Biochemist: The target is an acyl carrier protein from Streptomyces, possibly just one domain of it, and the binder is a nanobody.
Target sequence: MEQNEILENILEFLAKMPGWRGEVTADTQVLDTGQLDSLGIITLMSYIEDSLKVSIPESEFRFERFSTPRSIADLVQENSDGPVVA
Starting binder sequence: QVQLQESGGGLVQPGGSLRLSCAASGSSISDYNMGWYRQPPGKQREWVATIFRGGRTLYADSVKGRFAISRDNAKNTVYLQMNDLKPEDTAVYYCNAFRRGENSWGQGTQVTVSS

Here is the predicted structure of the unmutated complex.
Amino acid sequence: MEQNEILENILEFLAKMPGWRGEVTADTQVLDTGQLDSLGIITLMSYIEDSLKVSIPESEFRFERFSTPRSIADLVQENSDGPVVA
Amino acid sequence: QVQLQESGGGLVQPGGSLRLSCAASGSSISDYNMGWYRQPPGKQREWVATIFRGGRTLYADSVKGRFAISRDNAKNTVYLQMNDLKPEDTAVYYCNAFRRGENSWGQGTQVTVSS
Repeated sequence: MEQNEILENILEFLAKMPGWRGEVTADTQVLDTGQLDSLGIITLMSYIEDSLKVSIPESEFRFERFSTPRSIADLVQENSDGPVVA
Repeated sequence: QVQLQESGGGLVQPGGSLRLSCAASGSSISDYNMGWYRQPPGKQREWVATIFRGGRTLYADSVKGRFAISRDNAKNTVYLQMNDLKPEDTAVYYCNAFRRGENSWGQGTQVTVSS
């Protein structure tokens, strides 16, 4: 899956999360603003595994990787090793 | 909506062990990702561990190798086995159940690690 596709999926998911406020772009500091907290990160991990079919190893899982949607997309792409989802 | 009740907290010496239980009612936990969070005295609630629907587990770095989360869907219960406990593990521990569109919390159980 291309990084741009991953990024668009991440942005859409974040915007639809319950209680999400404000606009979000690729470089929004979602951790610093508090828009994404630890429960949000774990919820997003569930989405990544179930919908994007990417498993992020525990050794690569660090909360700071979730600082912006772009960083999240990079983490997902780094751990993509299967065929592109049709 | 699922209702959650934690138990198994208490006072324990450093190096000791406790097993927390989270009994669920109202819905089957087989449809939920389950987790444990804790709130140390005077601090914000922090993530401890998650067990996803599919059985995959994740842990905070501070508890890796010492804590083990598990689920028993037949008993509708989630567990947190806590080994090699340290004073910094002192906190109120909360069980959490979540899925798309739903997020439920228990009332918490106190764990105190002190000599």
What should I keep in mind about the evidence, and how does a first variant with N33L in CDR1 and L58Y in CDR2 do?

Structural biologist: Structures and binding alike are computed here by a structure prediction model; no assay has measured them. This variant comes out behind in the prediction, so the starting design remains the current lead. There, the binder's Asn33 hydrogen-bonds to the target's Ser46, and the binder's Leu58 packs against the target's Glu58. For the variant, the model offers no pose reliable enough to read new contacts from. Leucine at 33 cannot make a hydrogen bond through its side chain, which may contribute, but the two mutations arrive together and neither can be blamed alone.

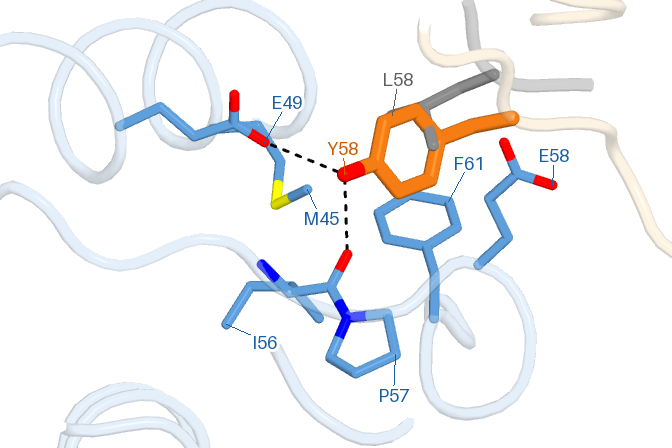
Close-up of L58Y, with the old side chain in gray, the new one in orange, and the target's Met45, Glu49, Ile56, Pro57, Glu58 and Phe61 in blue. These views use one predicted model apiece and draw its polar contacts as dashes; the discussion ignores those that don't recur across predictions.

Biochemist: What about a gentler change at the same CDR2 position, L58I on its own?

Structural biologist: It is predicted to bind worse, and the starting design stays in the lead. Leu58 lies against the target's Glu58, and the model does not settle on a trustworthy placement for Ile58. Leucine and isoleucine have the same size and the same greasy character, so chemistry this similar gives no obvious reason for the drop. The contacts leave it unexplained.

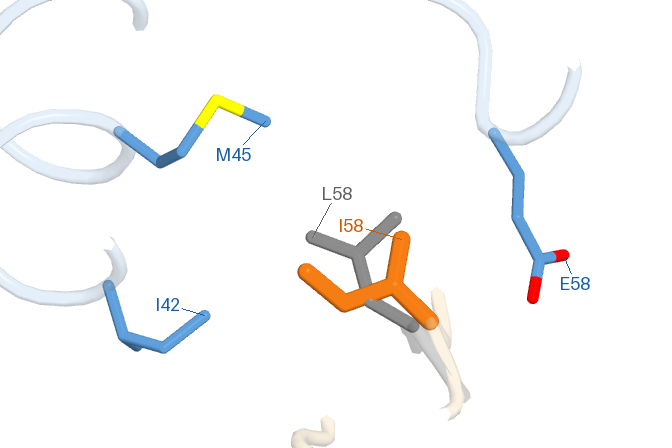
Close-up of L58I, with the target's Ile42, Met45 and Glu58.

Biochemist: Next is CDR3. N103W replaces a small polar side chain with a large aromatic one. Does it help?

Structural biologist: By the model, this variant is less likely to bind, and Asn103 is retained. In the current lead, Asn103 makes only slight contact with the target's Leu39. Trp103 reaches more of the surface, packing against the target's Pro18 and Thr43. Elsewhere, though, the binder's Asn33 loses its hydrogen bond to the target's Ser46, and the binder's Phe98 no longer packs on the target's Ile42. One inference is that so bulky a side chain disturbs its neighbours, costing more than its own contacts return.

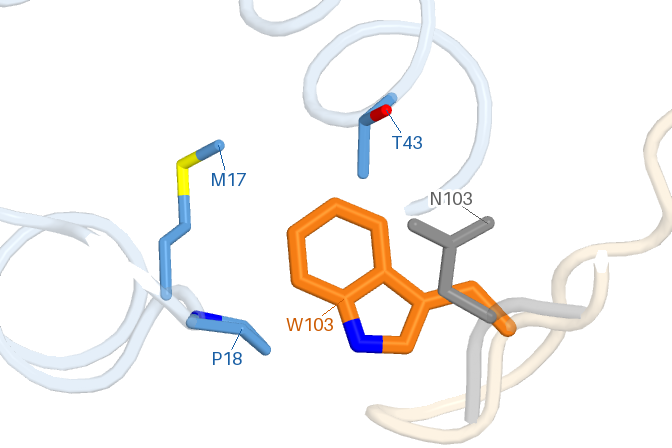
Close-up of N103W, with the old binder laid onto the new pose and the target's Met17, Pro18 and Thr43.

Biochemist: Now three mutations at once: R56T and L58P in CDR2, with F98Y in CDR3. What is the result?

Structural biologist: Computed binding goes down a long way, and none of the three is kept. Arg56 is the busiest of these residues in the current lead. It packs on the target's Glu49 and forms a salt bridge with it, and it also hydrogen-bonds to the target's Ser55 and to the backbone of the target's Ile56. Leu58 packs on the target's Glu58, while Phe98 packs on the target's Ile42 and Thr43. The variant has no dependable modelled pose. Threonine carries no charge, so the salt bridge to Glu49 cannot survive; that probably hurts, though the other two mutations may hurt as well.

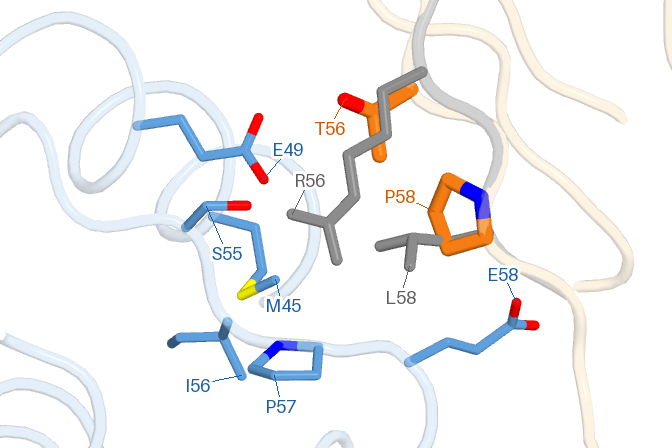
Close-up of R56T and L58P, with the variant laid onto the earlier design's pose and the target's Met45, Glu49, Ser55, Ile56, Pro57 and Glu58.

Biochemist: And R56D with L58Q in CDR2, together with N103E in CDR3?

Structural biologist: This one is inferior by the score, and by a large margin, so the starting design still leads. The mutations touch Arg56 with its salt bridge to the target's Glu49, Leu58 with its packing on the target's Glu58, and Asn103 with its faint contact to the target's Leu39. Again the model cannot place the variant with confidence. Asp56 would reverse the charge facing Glu49, so repulsion is a likely part of the problem. How much Gln58 and Glu103 add cannot be told.

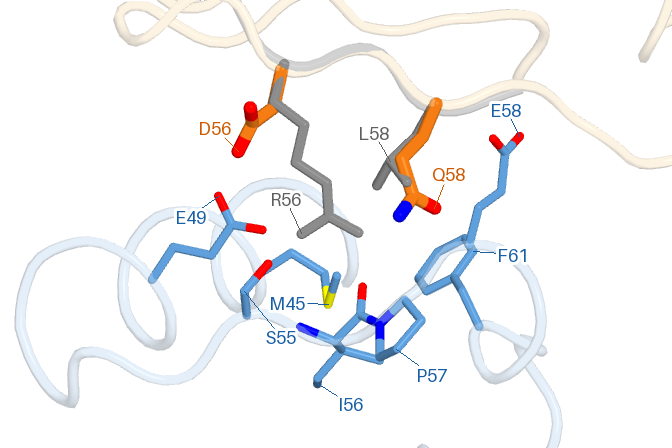
Close-up of R56D and L58Q, with the variant laid onto the earlier design's pose and the target's Met45, Glu49, Ser55, Ile56, Pro57, Glu58 and Phe61.

Biochemist: Y59E is a single mutation, next door to position 58 in CDR2. How does it fare?

Structural biologist: Far worse, in the model's estimate, and Tyr59 stays. In the current lead, Tyr59 has only a marginal contact with the target's Glu58. No reliable pose emerges for Glu59, so its new surroundings cannot be described. Still, a negative side chain placed near the target's own glutamate would be expected to repel it, which fits the size of the predicted loss.

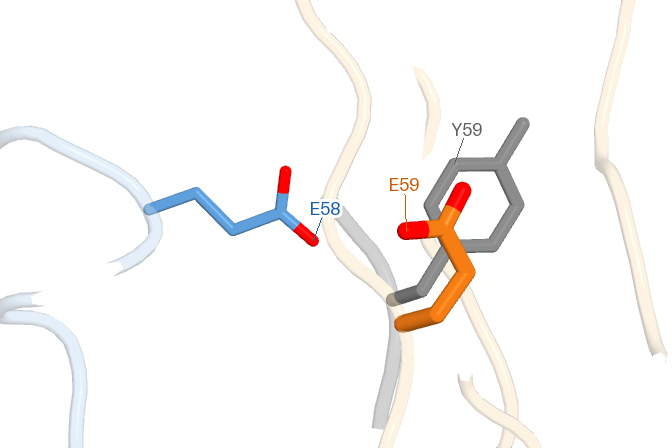
Close-up of Y59E, with the target's Glu58.

Biochemist: Back to CDR2 position 56, this time alone: R56M. Can a long, uncharged side chain stand in for arginine?

Structural biologist: Not according to the prediction, which puts this variant far behind; Arg56 remains. With only one residue changed, the loss can be assigned to it. Arg56 combines packing, a salt bridge to the target's Glu49, and hydrogen bonds to the target's Ser55 and the backbone of the target's Ile56. Methionine has length but no charge, so it cannot rebuild the salt bridge. That is the simplest inference, since the variant's own pose is too uncertain to inspect.

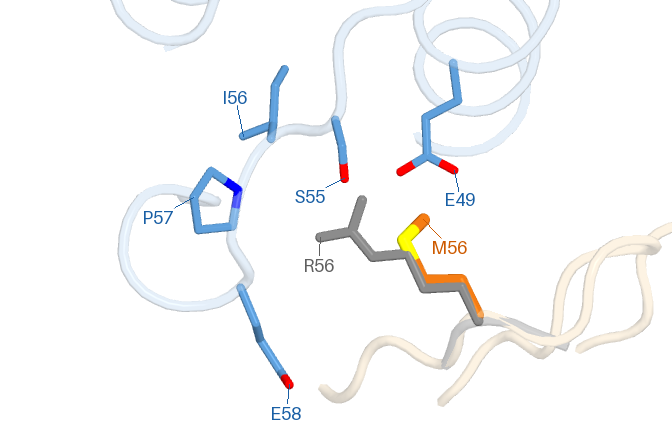
Close-up of R56M, with the variant laid onto the earlier design's pose and the target's Glu49, Ser55, Ile56, Pro57 and Glu58.

Biochemist: Then a neighbouring pair in CDR2, L58M and Y59F. Both stay hydrophobic. What happens?

Structural biologist: The pair is much less likely to bind, by the model, and neither mutation is carried forward. Before the change, Leu58 packs on the target's Glu58 and Tyr59 just grazes that same residue. Afterwards there is no pose firm enough to compare. Both replacements are conservative, and the known contacts do not account for so large a drop. Nor can the two be separated.

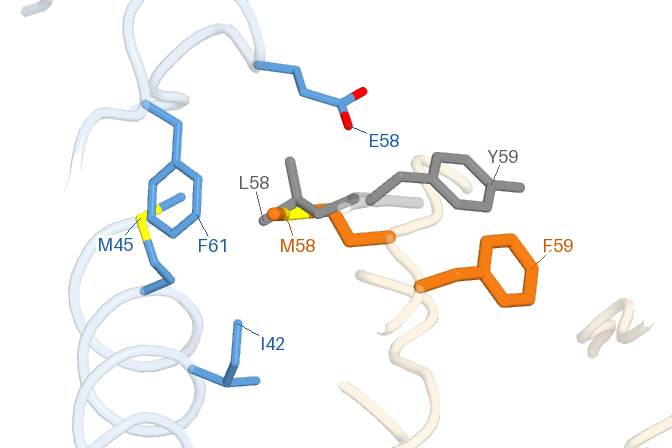
Close-up of L58M and Y59F, with the target's Ile42, Met45, Glu58 and Phe61.

Biochemist: What if arginine 56 is simply cut back, with R56A?

Structural biologist: The variant comes out far behind in the prediction, so the starting design keeps its place. Alanine is small and uncharged. It has neither the reach nor the chemistry to replace the salt bridge to the target's Glu49 or the hydrogen bonds to the target's Ser55 and Ile56 backbone. The model gives no solid pose for Ala56, but the inference agrees with R56M: without the positive charge here, predicted binding suffers badly.

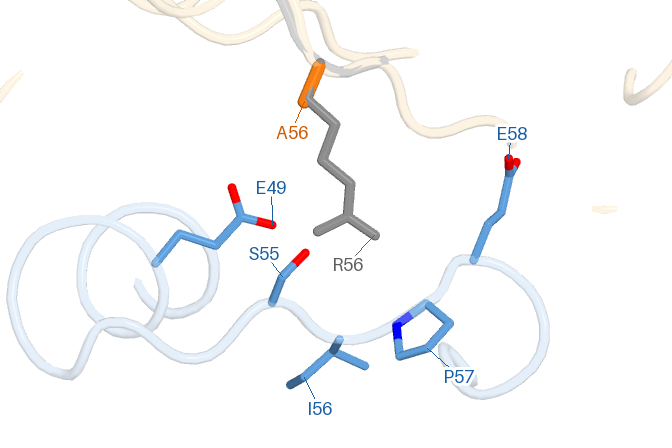
Close-up of R56A, with the variant laid onto the earlier design's pose and the target's Glu49, Ser55, Ile56, Pro57 and Glu58.

Biochemist: R56K would keep the charge. Here it comes with two more CDR2 mutations, T50R and F52L. Does the trio hold up?

Structural biologist: It does not; computed binding falls steeply and the current lead is unchanged. Thr50 packs on the target's Ile42, and Phe52 packs on the target's Ile42 and Ser46, while Arg56 makes its usual set of contacts around the target's Glu49. No convincing pose is modelled for the variant. A charged arginine at 50 may sit poorly against hydrophobic Ile42. Because three residues change together, this is not a fair test of whether lysine can replace arginine at 56.

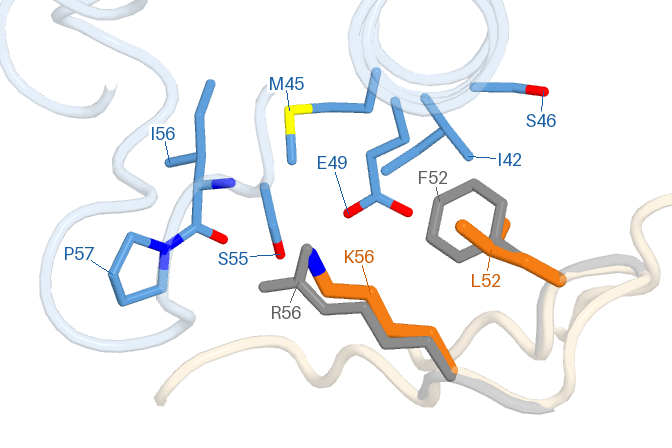
Close-up of R56K and F52L, with the variant laid onto the earlier design's pose and the target's Ile42, Met45, Ser46, Glu49, Ser55, Ile56 and Pro57.

Biochemist: Position 103 in CDR3 again, now with a mid-sized, polar aromatic side chain: N103H. What does the model say?

Structural biologist: It is predicted to bind better, and His103 enters the current lead. Asn103 had little to do at the interface, whereas His103 packs on the target's Leu39 and hydrogen-bonds to the target's Thr43. Other binder residues shift too. Asn33 gains a hydrogen bond to the target's Asp50, Phe52 packs on Glu49 and Arg56 on Ser55. In exchange, Thr50 and Phe98 lose their packing on the target's Ile42, and Phe52 loses Ser46. The likely advantage is that histidine offers both a ring for packing and a polar group for hydrogen bonding.

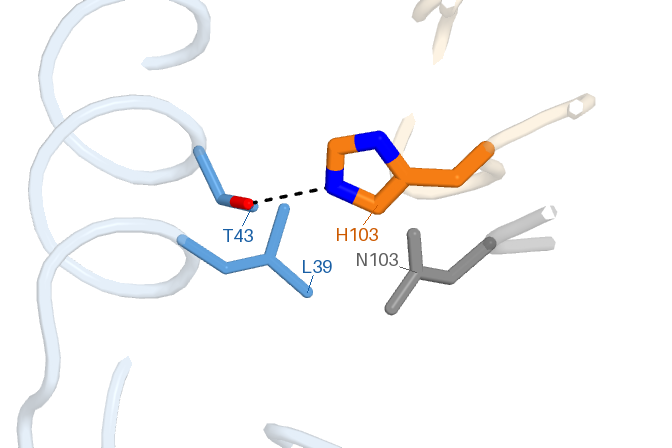
Close-up of N103H, with the target's Leu39 and Thr43.

Biochemist: With His103 in place, what does N33V do in CDR1?

Structural biologist: It is inferior by the score, by a wide margin, and Asn33 stays. In the current lead, Asn33 hydrogen-bonds to the target's Ser46 and Asp50. Val33 still packs on Ser46, but both hydrogen bonds are gone. The binder's Thr50 regains packing on the target's Ile42, which is evidently not enough. Valine's side chain has no polar group to satisfy Ser46 or Asp50, a plausible reason for the loss in this background.

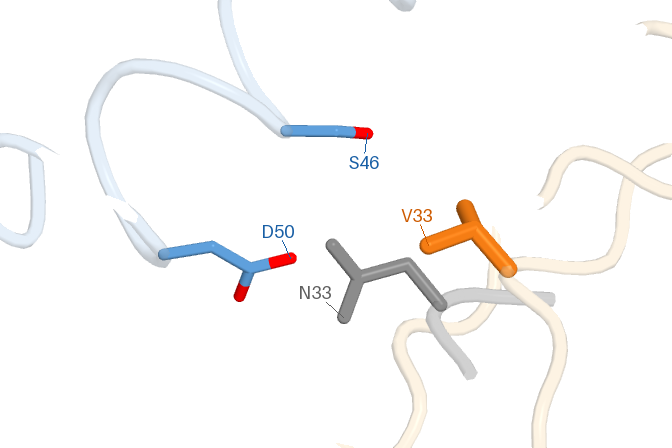
Close-up of N33V, with the target's Ser46 and Asp50.

Biochemist: Another CDR2 trio: F52A, R53F and L58V. Where does it land?

Structural biologist: Well behind the current lead, as predicted, so all three positions keep their residues. In that lead, Phe52 packs on the target's Met45 and Glu49, Arg53 forms a salt bridge with the target's Asp50, and Leu58 packs on the target's Glu58. The variant's pose is too doubtful to show what replaces them. Phenylalanine has no charge to pair with Asp50, and that may be one cost, but the trio does not reveal which mutation matters most.

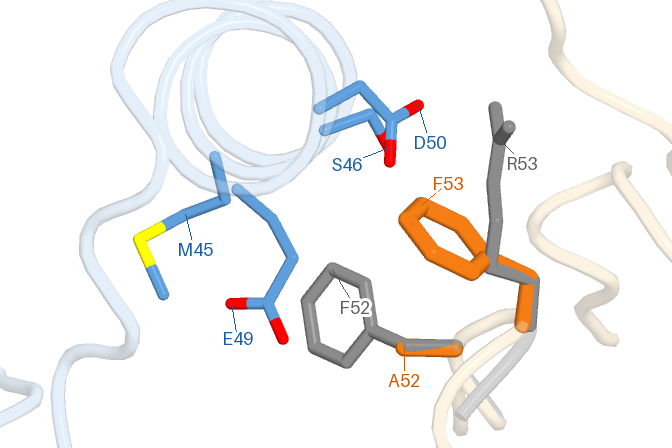
Close-up of R53F and F52A, with the variant laid onto the earlier design's pose and the target's Met45, Ser46, Glu49 and Asp50.

Biochemist: L58I was tried on the starting design. What does it do now, alone, alongside His103?

Structural biologist: The variant is less likely to bind, by the model, and Leu58 is retained. This time the pose can be read. Ile58 still packs on the target's Glu58, just as Leu58 does, but the binder's framework residue Trp47 loses its packing on the target's Phe63. That lost hydrophobic contact may explain part of the decline, though the link from position 58 to Trp47 is only an inference.

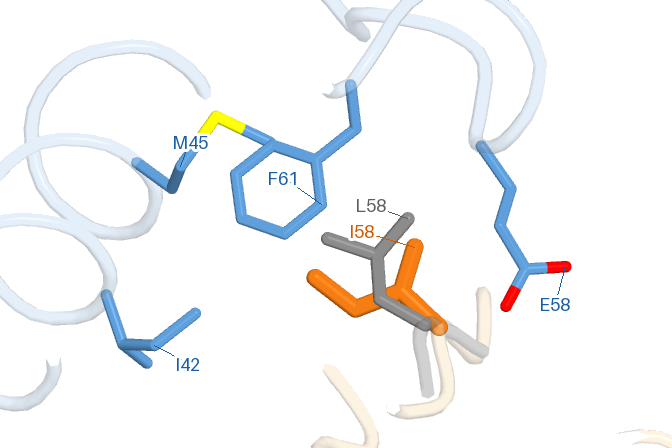
Close-up of L58I, with the target's Ile42, Met45, Glu58 and Phe61.

Biochemist: And if L58I in CDR2 is joined by F98L in CDR3?

Structural biologist: Together they come out ahead in the prediction, and both are carried forward. Ile58 now packs on the target's Phe61 as well as Glu58. At 98, Phe packed on the target's Thr43 and Ser46; Leu98 packs on Ile42 and Ser46 instead. A smaller aliphatic side chain may suit Ile42 well. L58I alone loses in this same background, so the gain depends on F98L being present, but F98L has not been tested without Ile58.

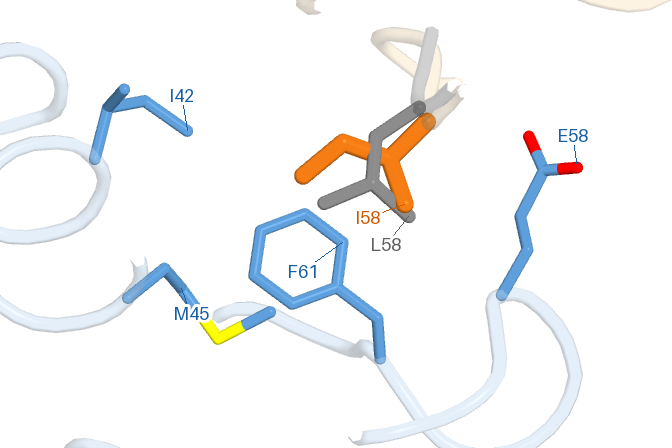
Close-up of L58I, with the target's Ile42, Met45, Glu58 and Phe61.

Biochemist: Next come three mutations in three loops: N33V in CDR1, Y59S in CDR2 and E102R in CDR3. How do they do as a set?

Structural biologist: The set is superior by the score, and all three join the current lead. Val33 gives up Asn33's hydrogen bonds to the target's Ser46 and Asp50 and keeps only a light touch on Ser46. At 59, the binder's backbone already hydrogen-bonds to the target's Glu58; Ser59 keeps that bond and adds another to the same residue. Neither Glu102 nor Arg102 holds a steady contact with the target. Thr50 regains packing on the target's Ile42, and Leu98 trades Ser46 for Thr43, while Arg56 loses its packing on Ser55. The extra bond from small, polar Ser59 is a reasonable candidate for the gain, but no single mutation is isolated. N33V lost badly by itself earlier, so its effect seems to depend on its surroundings.

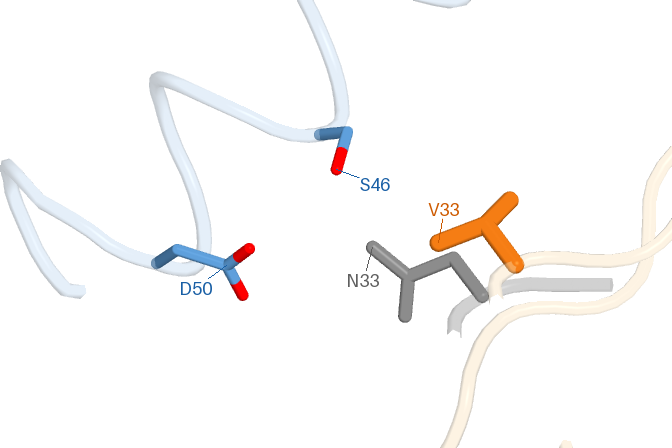
Close-up of N33V, with the target's Ser46 and Asp50.

Biochemist: Now both CDR2 neighbours become charged: I58D and S59R. Does a positive charge beside the target's Glu58 pay off?

Structural biologist: Not in this pairing: computed binding drops sharply, and Ile58 and Ser59 remain. Arg59 does form a salt bridge with the target's Glu58, in place of Ser59's two hydrogen bonds. Asp58 still packs on the target's Glu58 and Phe61, but it brings a negative charge close to Glu58. That like-charge clash probably counts against the variant. Whether Arg59 would do better beside Ile58 is left open.

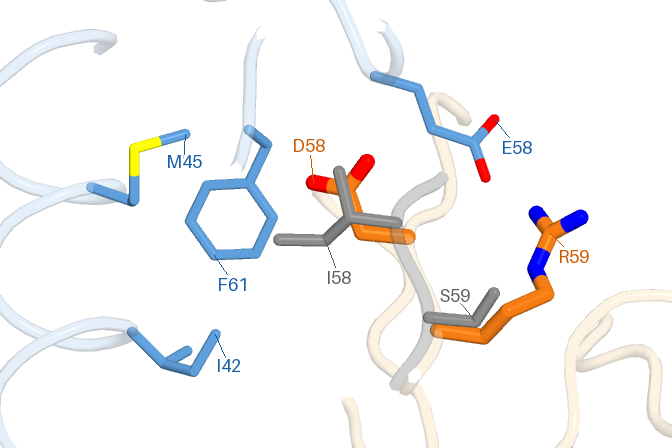
Close-up of I58D and S59R, with the target's Ile42, Met45, Glu58 and Phe61.

Biochemist: L98F puts phenylalanine back at CDR3 position 98, with everything else in the current lead kept. What follows?

Structural biologist: The variant is predicted to bind far worse, so Leu98 stays. Leu98 packs on the target's Ile42 and Thr43. Phe98 packs on Thr43 and Ser46 and loses Ile42, while the binder's Arg56 picks up packing on the target's Ser55. Swapping a hydrophobic partner, Ile42, for polar Ser46 looks like a poor trade for a greasy side chain. As a single mutation, this shows that the current lead relies on leucine here, in the model's view.

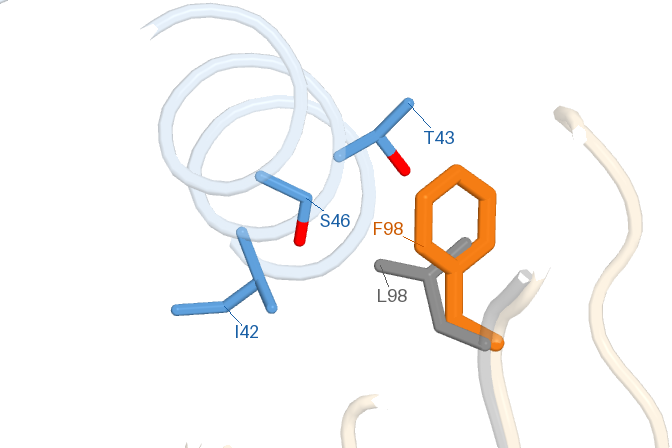
Close-up of L98F, with the target's Ile42, Thr43 and Ser46.

Biochemist: What about I58W in CDR2, filling more space, together with N96E in CDR3?

Structural biologist: This pair falls far behind in the prediction, and the current lead stands. On contacts alone, that is surprising. Ile58 packs on the target's Glu58 and Phe61; Trp58 keeps both, adds Ile42, Met45 and Ile56, and hydrogen-bonds to the backbone of Ile56. Arg56 also gains packing on the target's Ser55. On the other side, Ser59 loses one of its two hydrogen bonds to the target's Glu58, keeping the one from its backbone. Residue 96 grazes the target's Leu39 before and after. The contacts do not explain so large a drop, and the two mutations cannot be separated.

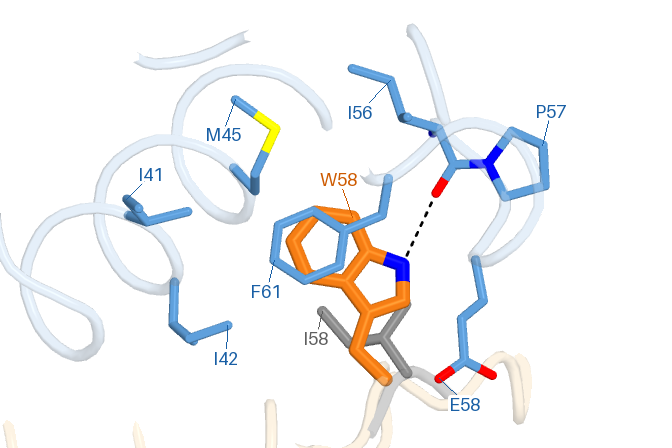
Close-up of I58W, with the target's Ile41, Ile42, Met45, Ile56, Pro57, Glu58 and Phe61.

Biochemist: Which design finishes as the best, and what sets it apart from the start?

Structural biologist: The best is the lead carrying N33V, L58I, Y59S, F98L, E102R and N103H. It is predicted to bind far better than the starting design, and its modelled interface is a confident one.
Final binder sequence: QVQLQESGGGLVQPGGSLRLSCAASGSSISDYVMGWYRQPPGKQREWVATIFRGGRTISADSVKGRFAISRDNAKNTVYLQMNDLKPEDTAVYYCNALRRGRHSWGQGTQVTVSS

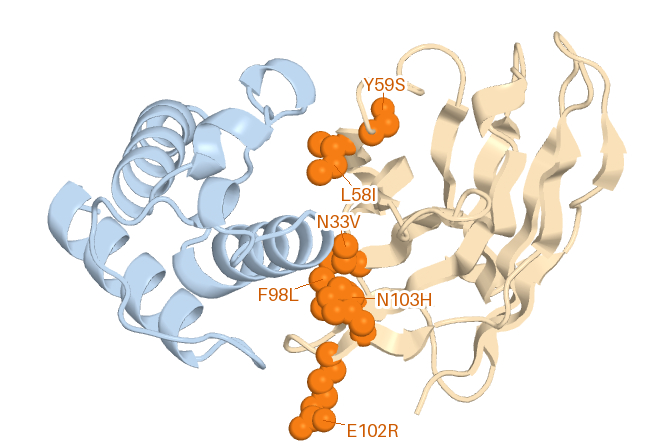
The whole final complex, with the target in pale blue, the binder in pale orange, and the side chains that differ from the start as orange spheres.

Biochemist: So what does this target want from a binder?

Structural biologist: The predictions favor matching two kinds of surface: hydrophobic patches around the target's Leu39, Ile42, Phe61 and Phe63, and acidic residues Glu49, Asp50 and Glu58.

The clearest demand is at binder position 56. Arginine there pairs with Glu49 and bonds to the backbone of Ile56; methionine and alanine each fail badly alone. Threonine, aspartate and lysine fail only in company, so lysine remains an open question. Arg53 pairs with Asp50, and keeping it looks sensible, though it was changed only within a group.

For the hydrophobic patches, the predictions favor leucine at 98 against Ile42, with isoleucine at 58 against Phe61. These two belong together: Ile58 without Leu98 loses, and restoring Phe98 in the final background loses heavily. Thr50 and Phe52 also pack here, but were changed only in groups. Framework residues Tyr37, Trp47 and Trp105 supply further hydrophobic contact and were never varied.

At 103, histidine is favored for packing on Leu39 and bonding to Thr43, while tryptophan is worse. At 59, small, polar serine fits the final design, though its share of the credit is unproven. Position 33 depends on context: valine loses alone, yet sits in the best design.

What to avoid, then, is losing the positive charge at 56 or adding a negative one beside Glu58, as Glu59 does alone and Asp58 does in a pair. Extra bulk is no safe bet either: Trp103 and the Trp58 pair both gain contacts and still come out behind in the prediction.